# Mutating a nanobody against a VapC family toxin

The starting design was a nanobody set against two helical stretches of a VapC family toxin, part of a type II toxin-antitoxin system from Verrucomicrobiaceae.

Target sequence: MILLDTDHISALQADGGAARDHLLRKMDASEDQDFAVTVISLEEQMRGWLAEIHGELDFTRQVGGYERLAGLTSFYSHWAVVGYTTKAASQTIQLKKAKVRIGTMDLKIASIAKSLNVLLLTANEKDFGQVPGLRRENWLR

Starting nanobody: QVQLVESGGGLVQAEGSLRLSCLVSGDTSHILFMGWYRQAPGKQREFVARIFGTGTTRYADSVRGRFTISKDNSKKTLYLQMGSLQPEDTAVYYCRLTIGRSYWGQGTQVTVSS

Predicted complex (target, then binder):
């Protein structure tokens, strides 16, 4: 199993570009074809669209934000969505005790990946590089 | 839900040609890959050809130069043009579509006689 961080999911959702093309080539060439996403990435994207909708004062201009939010249900219905389990929560506690200081959403994503002992695809080396024992690669370049 | 229906299989003589079709219905937003696989009796299912959402194609070595994968987005149809067919191409051919999980068709039989 290979887990995608939110930046890789966003690259797949884009209409094109060099990052999307590179990611698709790497996915096609991979021996492991079991790709999955976390519920945390769904939460991040939902929070992003909710913030955009609620920041828009013109009710008519909210239409696009709600279309994007509804589109998340279609996209994620086609993926294996990995949950935040008790085992992942224990990893989160251990990383907190080890003073790993990254954002809470990233910490939960790392904890899921560590609890499953799987590769995480991310372009955020700054934050995930601080997580001991986390297997990670960047397939956007 | 996504549904895939293959057609165009049949019996053909060696060196002959066939065109397989795969009609796609349902939610097809954000397709990553579409492709063809085949399974001969007593063998594992094997990769034949793949087309990316970008239009880039890949082929198994055993079919390169003889088979062509293509798609028609307006007809929601994936094609496999098979030329210079040999008896070893005899198999059930499956259409595959990947968004995140994969969806498979029921398969269409191709039989190549000598």
């Amino acid at each position: 199993m290979i887990l995608l961080d939110t930046d890789h999911i966003s690259a797949l959702q884009a209409d094109g570009g060099a990052a999307r093309d590179h990611l698709l080539r790497k996915m096609d060439a991979s021996e492991d074809q079991d790709f999955a996403v976390t519920v945390i990435s769904l939460e991040e994207q939902m929070r992003g669209w909710l913030a955009e909708i609620h920041g828009e004062l013109d009710f008519t201009r909210q239409v696009g934000g709600y279309e994007r939010l509804a589109g998340l249900t279609s996209f994620y219905s086609h993926w294996a969505v990995v949950g935040y389990t008790t085992k992942a929560a224990s990893q989160t506690i251990q990383l907190k005790k080890a003073k790993v200081r990254i954002g809470t959403m990233d910490l939960k994503i790392a904890s899921i990946a560590k609890s499953l002992n799987v590769l995480l695809l991310t372009a955020n080396e700054k934050d995930f590089g601080q997580v001991p024992g986390l297997r990670r690669e960047n397939w956007l370049r | 839900q996504v549904q895939l229906v293959e057609s165009g299989g049949g019996l053909v003589q060696a060196e002959g040609s066939l065109r397989l079709s795969c009609l796609v219905s349902g939610d097809t937003s954000h397709i990553l890959f579409m492709g063809w696989y085949r399974q001969a009796p007593g063998k594992q299912r094997e990769f034949v050809a793949r087309i990316f959402g970008t239009g880039t194609t890949r082929y198994a070595d055993s079919v390169r130069g003889r088979f062509t994968i293509s798609k028609d987005n307006s007809k929601k149809t994936l094609y496999l043009q098979m030329g210079s067919l040999q008896p070893e191409d005899t198999a059930v051919y499956y259409c595959r579509l990947t968004i995140g999980r994969s969806y498979w068709g029921q398969g269409t039989q191709v039989t190549v006689s000598s």

Residues are numbered sequentially along each chain, not by an antibody scheme. The nanobody's CDR3 gathered around target H78: I99, R101 and Y103 rested against it, Y103 added a hydrogen bond, and G100 and R101 bonded to it backbone to backbone. In CDR1, D27 hydrogen-bonded to target S74 and H78, while H30, L32 and F33 together covered the target's hydrophobic L12, L24, F75 and W79. In CDR2, R50 formed a salt bridge with target D28, and F52 lay across target L24 and D28.

All structures and binding effects here came from computation rather than experiment. Each candidate was built on, and compared with, the best design so far, called the parent.

## I99V

Shortening I99 to valine was predicted to be tolerated. Both side chains rested against target H78, so the extra carbon apparently added little. With no gain, the mutation was not kept.

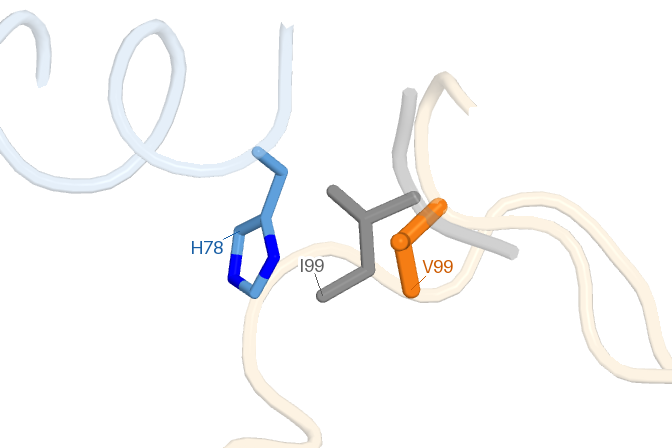
I99V beside target H78, with the old side chain in gray, the new one in orange and the target's residues in blue. These views use one predicted model apiece and draw its polar contacts as dashes; the discussion ignores those that don't recur across predictions.

## F52R

Arginine at CDR2 position 52 also came out as tolerated in the prediction. Phenylalanine had leaned on target L24 and D28, whereas arginine only grazed D21 and L24. Losing the ring at no clear cost suggested it contributed little overall. The parent stayed.

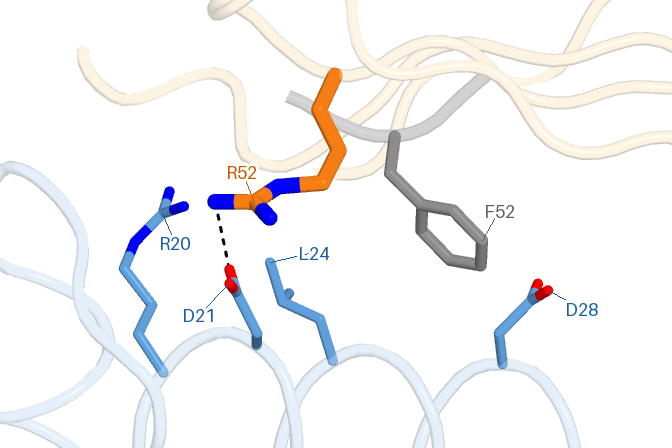
F52R with target R20, D21, L24 and D28.

## F33M and G100Y

This pair was predicted to be damaging and was dropped. In the parent, F33 touched target L24 and G100 bonded to the backbone of target H78. The candidate could not be placed reliably on the toxin, so its contacts could not show which mutation was responsible.

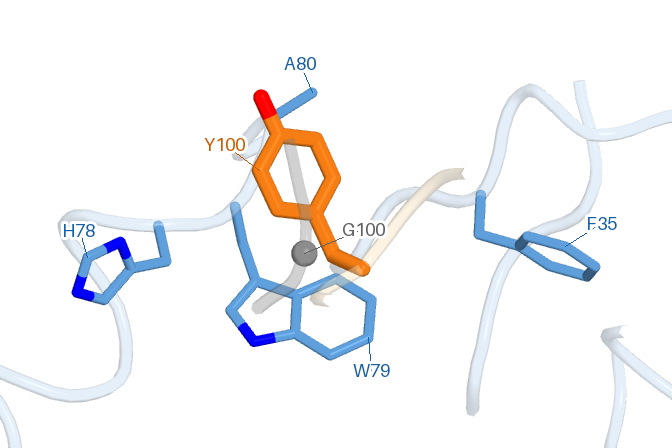
G100Y with target F35, H78, W79 and A80.

## H30N

The predicted effect of H30N was neutral, leaving the parent in place. Histidine had sat against target F75, and the smaller asparagine only brushed it. A close fit there seemed dispensable.

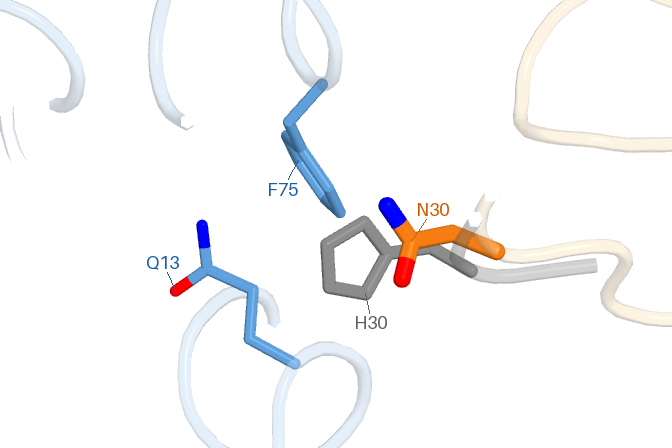
H30N near target Q13 and F75.

## F52L

Leucine at position 52 was predicted to be strongly advantageous. It kept the contact with target D28 and traded target L24 for R25. Elsewhere, the nanobody's F33 reached target M27, and its T54 met target D21. A smaller hydrophobic side chain may have let the neighboring residues settle against the helix while still packing there itself, which arginine had hardly done. This candidate became the parent.

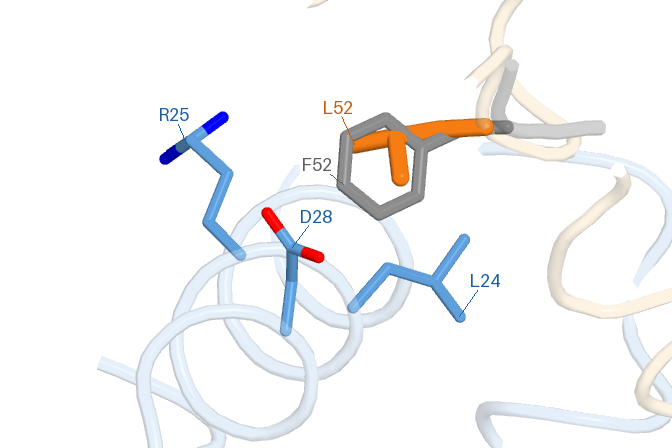
F52L with target L24, R25 and D28.

## F33M and G100A

Together, these mutations were predicted to be severely damaging. The parent's F33 lay against target L24, M27 and D28, while its G100 lightly touched target H78 and W79. No dependable binding arrangement emerged, and the candidate was discarded. The lost ring, the added methyl group or both could have been the cause.

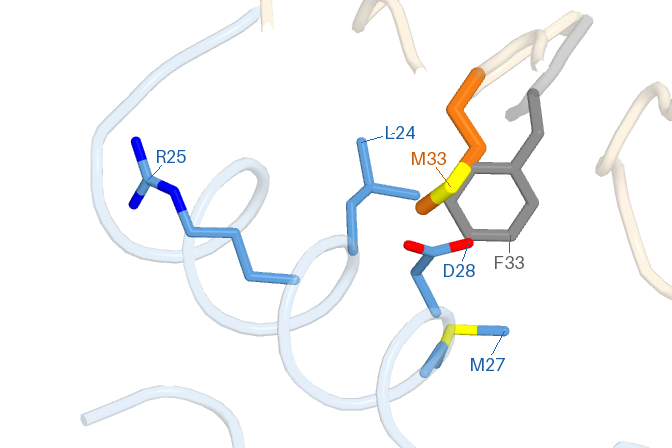
F33M with target L24, R25, M27 and D28.

## R50D

Reversing the charge at position 50 was highly damaging in the prediction. Arginine had formed a salt bridge with target D28; with aspartate, the nanobody's placement became uncertain. Replacing an attraction with two neighboring negative charges was the likely problem. R50 stayed.

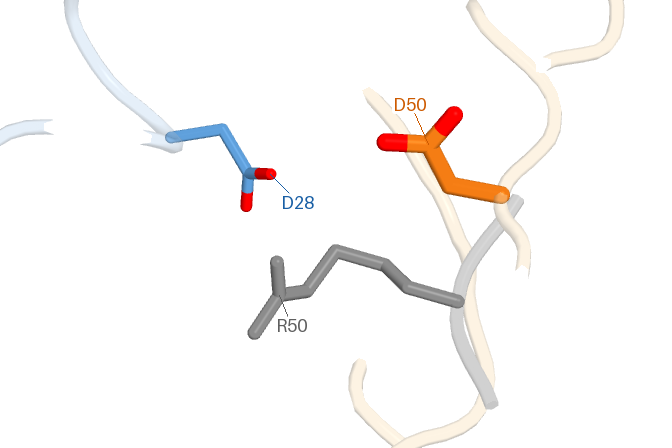
R50D beside target D28.

## T54L

T54L was predicted to be damaging and was not carried forward. Threonine had fitted against target D21, but leucine, though larger, made only glancing contact. A small polar side chain probably suited that acidic neighbor better than a greasy one.

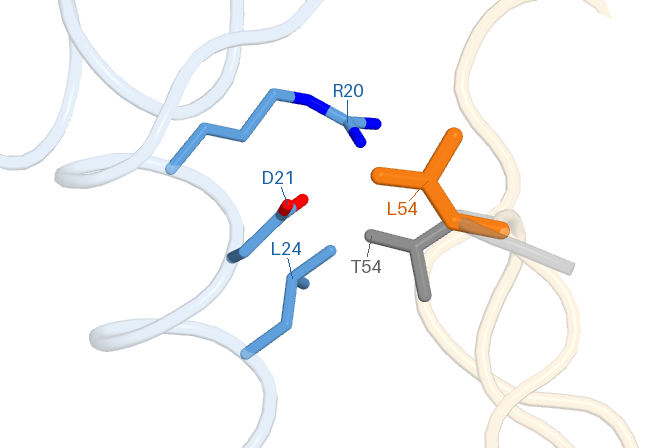
T54L with target R20, D21 and L24.

## T56E and R101L

The prediction for this pair was highly advantageous. T56 had made no consistent contact, whereas E56 lay against target R25 and formed a salt bridge with it. L101 gave up arginine's hydrogen bonds to the backbone of target S77 and W79, but kept the backbone bond and packing with H78 and added packing against W79. Meanwhile, the nanobody's T54 gained target L24, and its R50 lost its packing against target D28 while retaining the salt bridge.

Both the new charge pair and the hydrophobic contact were plausible contributors, but neither mutation was tested alone. Both passed into the new parent.

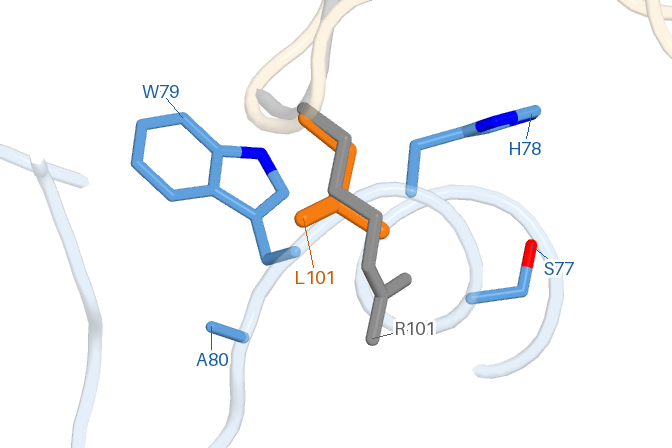
R101L with target S77, H78, W79 and A80.

## H30Y

Tyrosine at position 30 was predicted to be tolerated. It met target Q13 and F75, just as histidine did in this parent. The larger ring found no new partners, and H30 was retained.

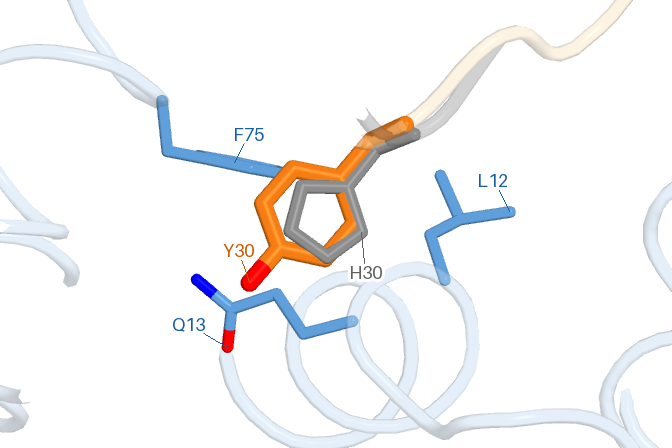
H30Y with target L12, Q13 and F75.

## L32F

Enlarging L32 to phenylalanine was predicted to be advantageous. Leucine had contacted target L12, L24 and W79; the ring instead sat among L24, M27, D28 and F35. The nanobody's F33 lost its hold on target M27 and D28, and its L52 lost target R25. The broad aromatic face may have filled this largely hydrophobic patch well enough to outweigh those losses. F32 joined the parent.

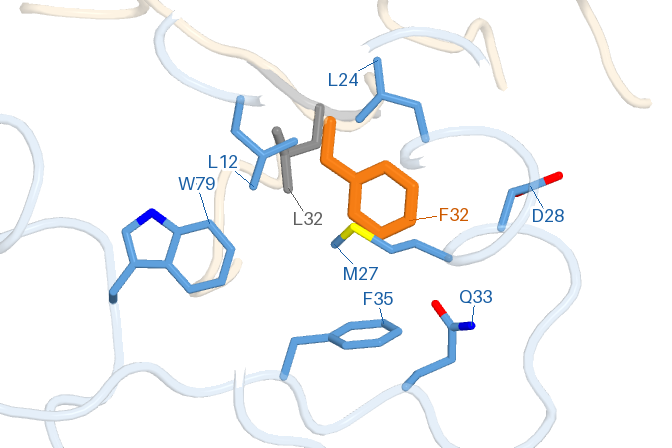
L32F with target L12, L24, M27, D28, Q33, F35 and W79.

## G100I

G100I was predicted to be severely damaging and was rejected. Glycine had hydrogen-bonded to the backbone of target H78, and with isoleucine no reliable complex was modelled. Glycine allows close approaches and unusual backbone angles, either of which a bulky, branched residue could have prevented.

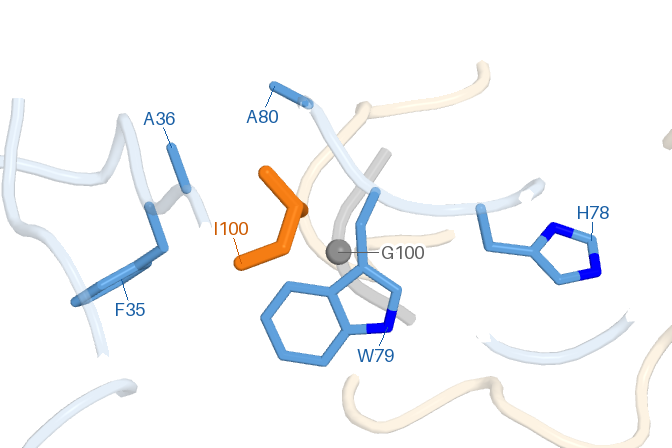
G100I with target F35, A36, H78, W79 and A80.

## I99V and G100A

These two small changes were also strongly damaging in the prediction. Both original residues had engaged target H78, but the candidate had no trustworthy bound position. Because I99V had been tolerated in the starting design, suspicion fell on the alanine, although it was never tested alone. The parent was unchanged.

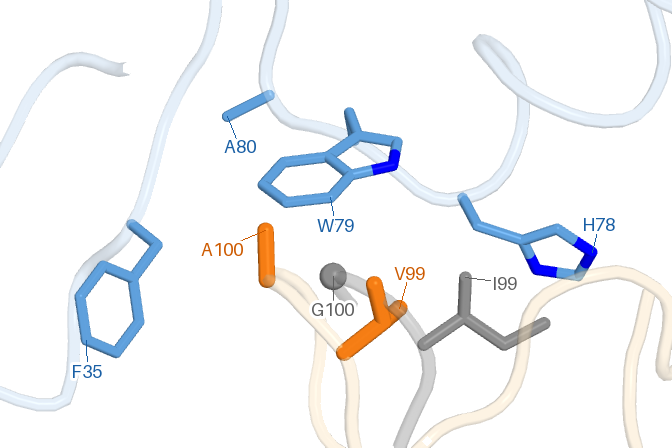
I99V and G100A with target F35, H78, W79 and A80.

## L52G and R58N

This CDR2 pair was predicted to be very damaging and was set aside. In the parent, L52 rested on target D28 and R58 formed a salt bridge with it. Glycine made no steady contact, and asparagine scarcely reached D28.

The nanobody also shifted. Its F33 picked up target L24 and D28, its F32 exchanged target M27 for L12, and its H30 lost target Q13 and a hydrogen bond to the L12 backbone. A weaker grip around D28 probably drove the loss, though the two mutations' shares could not be separated.

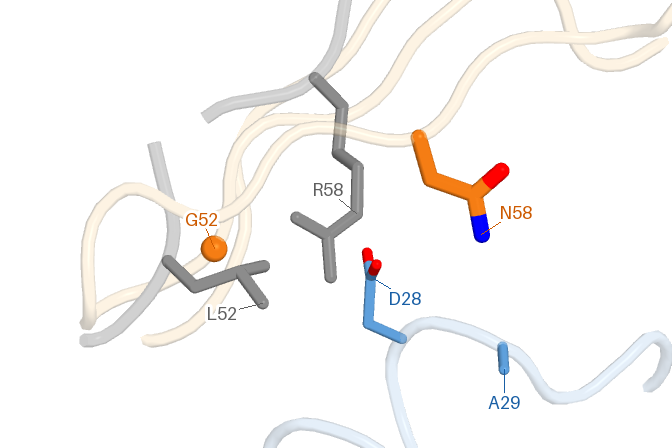
L52G and R58N with target D28 and A29.

## R50H

Histidine at position 50 was predicted to be heavily damaging, so arginine remained. The salt bridge to target D28 became a hydrogen bond. The nanobody's F32 also lost target F35, and its G53 lost a backbone hydrogen bond to target R20. Histidine is shorter and mostly uncharged, so this result, like R50D, suggested a need for arginine's reach and positive charge.

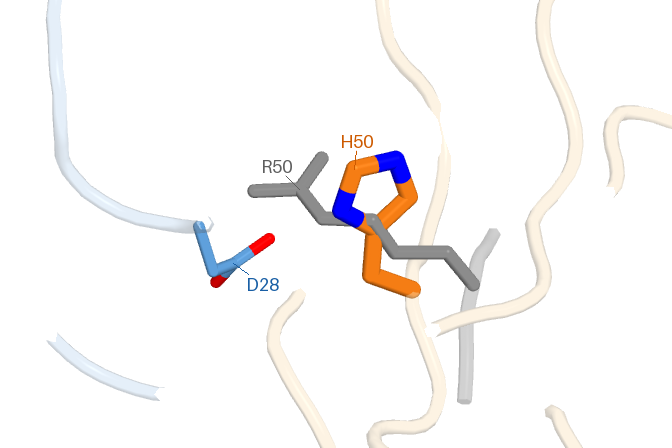
R50H beside target D28.

## F32I and Y103D

The predicted effect of this combination was severely damaging, and neither mutation was kept. F32 had covered target L24, M27, D28 and F35, while Y103 hydrogen-bonded to target H78. Without the two rings, the modelled complex was too uncertain to reveal new contacts or to show which loss mattered more.

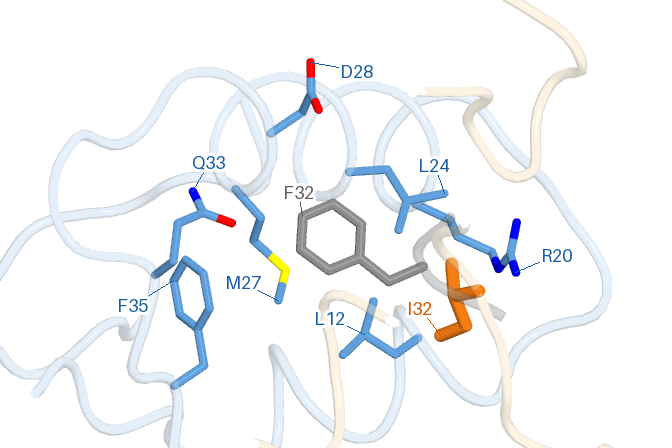
F32I with target L12, R20, L24, M27, D28, Q33 and F35.

## The final design

The best design carried F52L, T56E, R101L and L32F. It was predicted to be far better than the start, and its interface was modelled with confidence.

Final nanobody: QVQLVESGGGLVQAEGSLRLSCLVSGDTSHIFFMGWYRQAPGKQREFVARILGTGETRYADSVRGRFTISKDNSKKTLYLQMGSLQPEDTAVYYCRLTIGLSYWGQGTQVTVSS

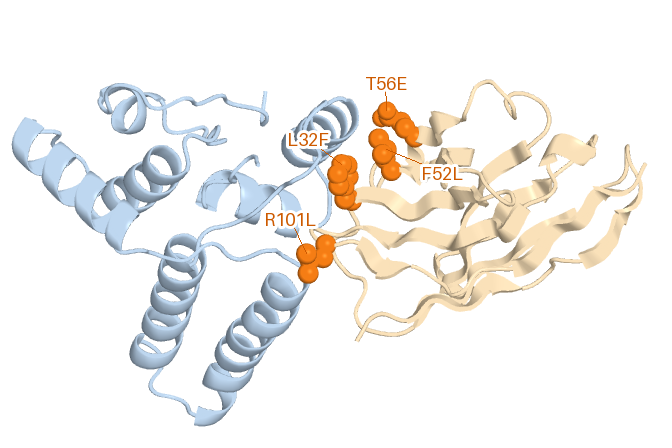
The whole final complex, with the target in pale blue, the nanobody in pale orange and the side chains that differ from the start as orange spheres.

## What this target wants from a binder

Along the helix bearing target D21, R25 and D28, the predictions favored complementary charges: nanobody R50 and R58 facing D28, and E56 facing R25. The evidence was firmest for R50, the only one of these positions changed alone. They also favored leucine over phenylalanine or arginine at nanobody position 52, and threonine over leucine at 54.

Over target L24, M27 and F35, the predictions preferred an aromatic ring at nanobody position 32. Around target H78, they favored a CDR3 bonded backbone to backbone, with glycine at 100; leucine at 101 fitted beside target W79, though its benefit was seen only alongside E56. Nanobody positions 30 and 99 accepted the single substitutions tried.

The predictions argued against removing the positive charges near target D28 and against adding a side chain at nanobody position 100. Every candidate that replaced that glycine was predicted to fare worse.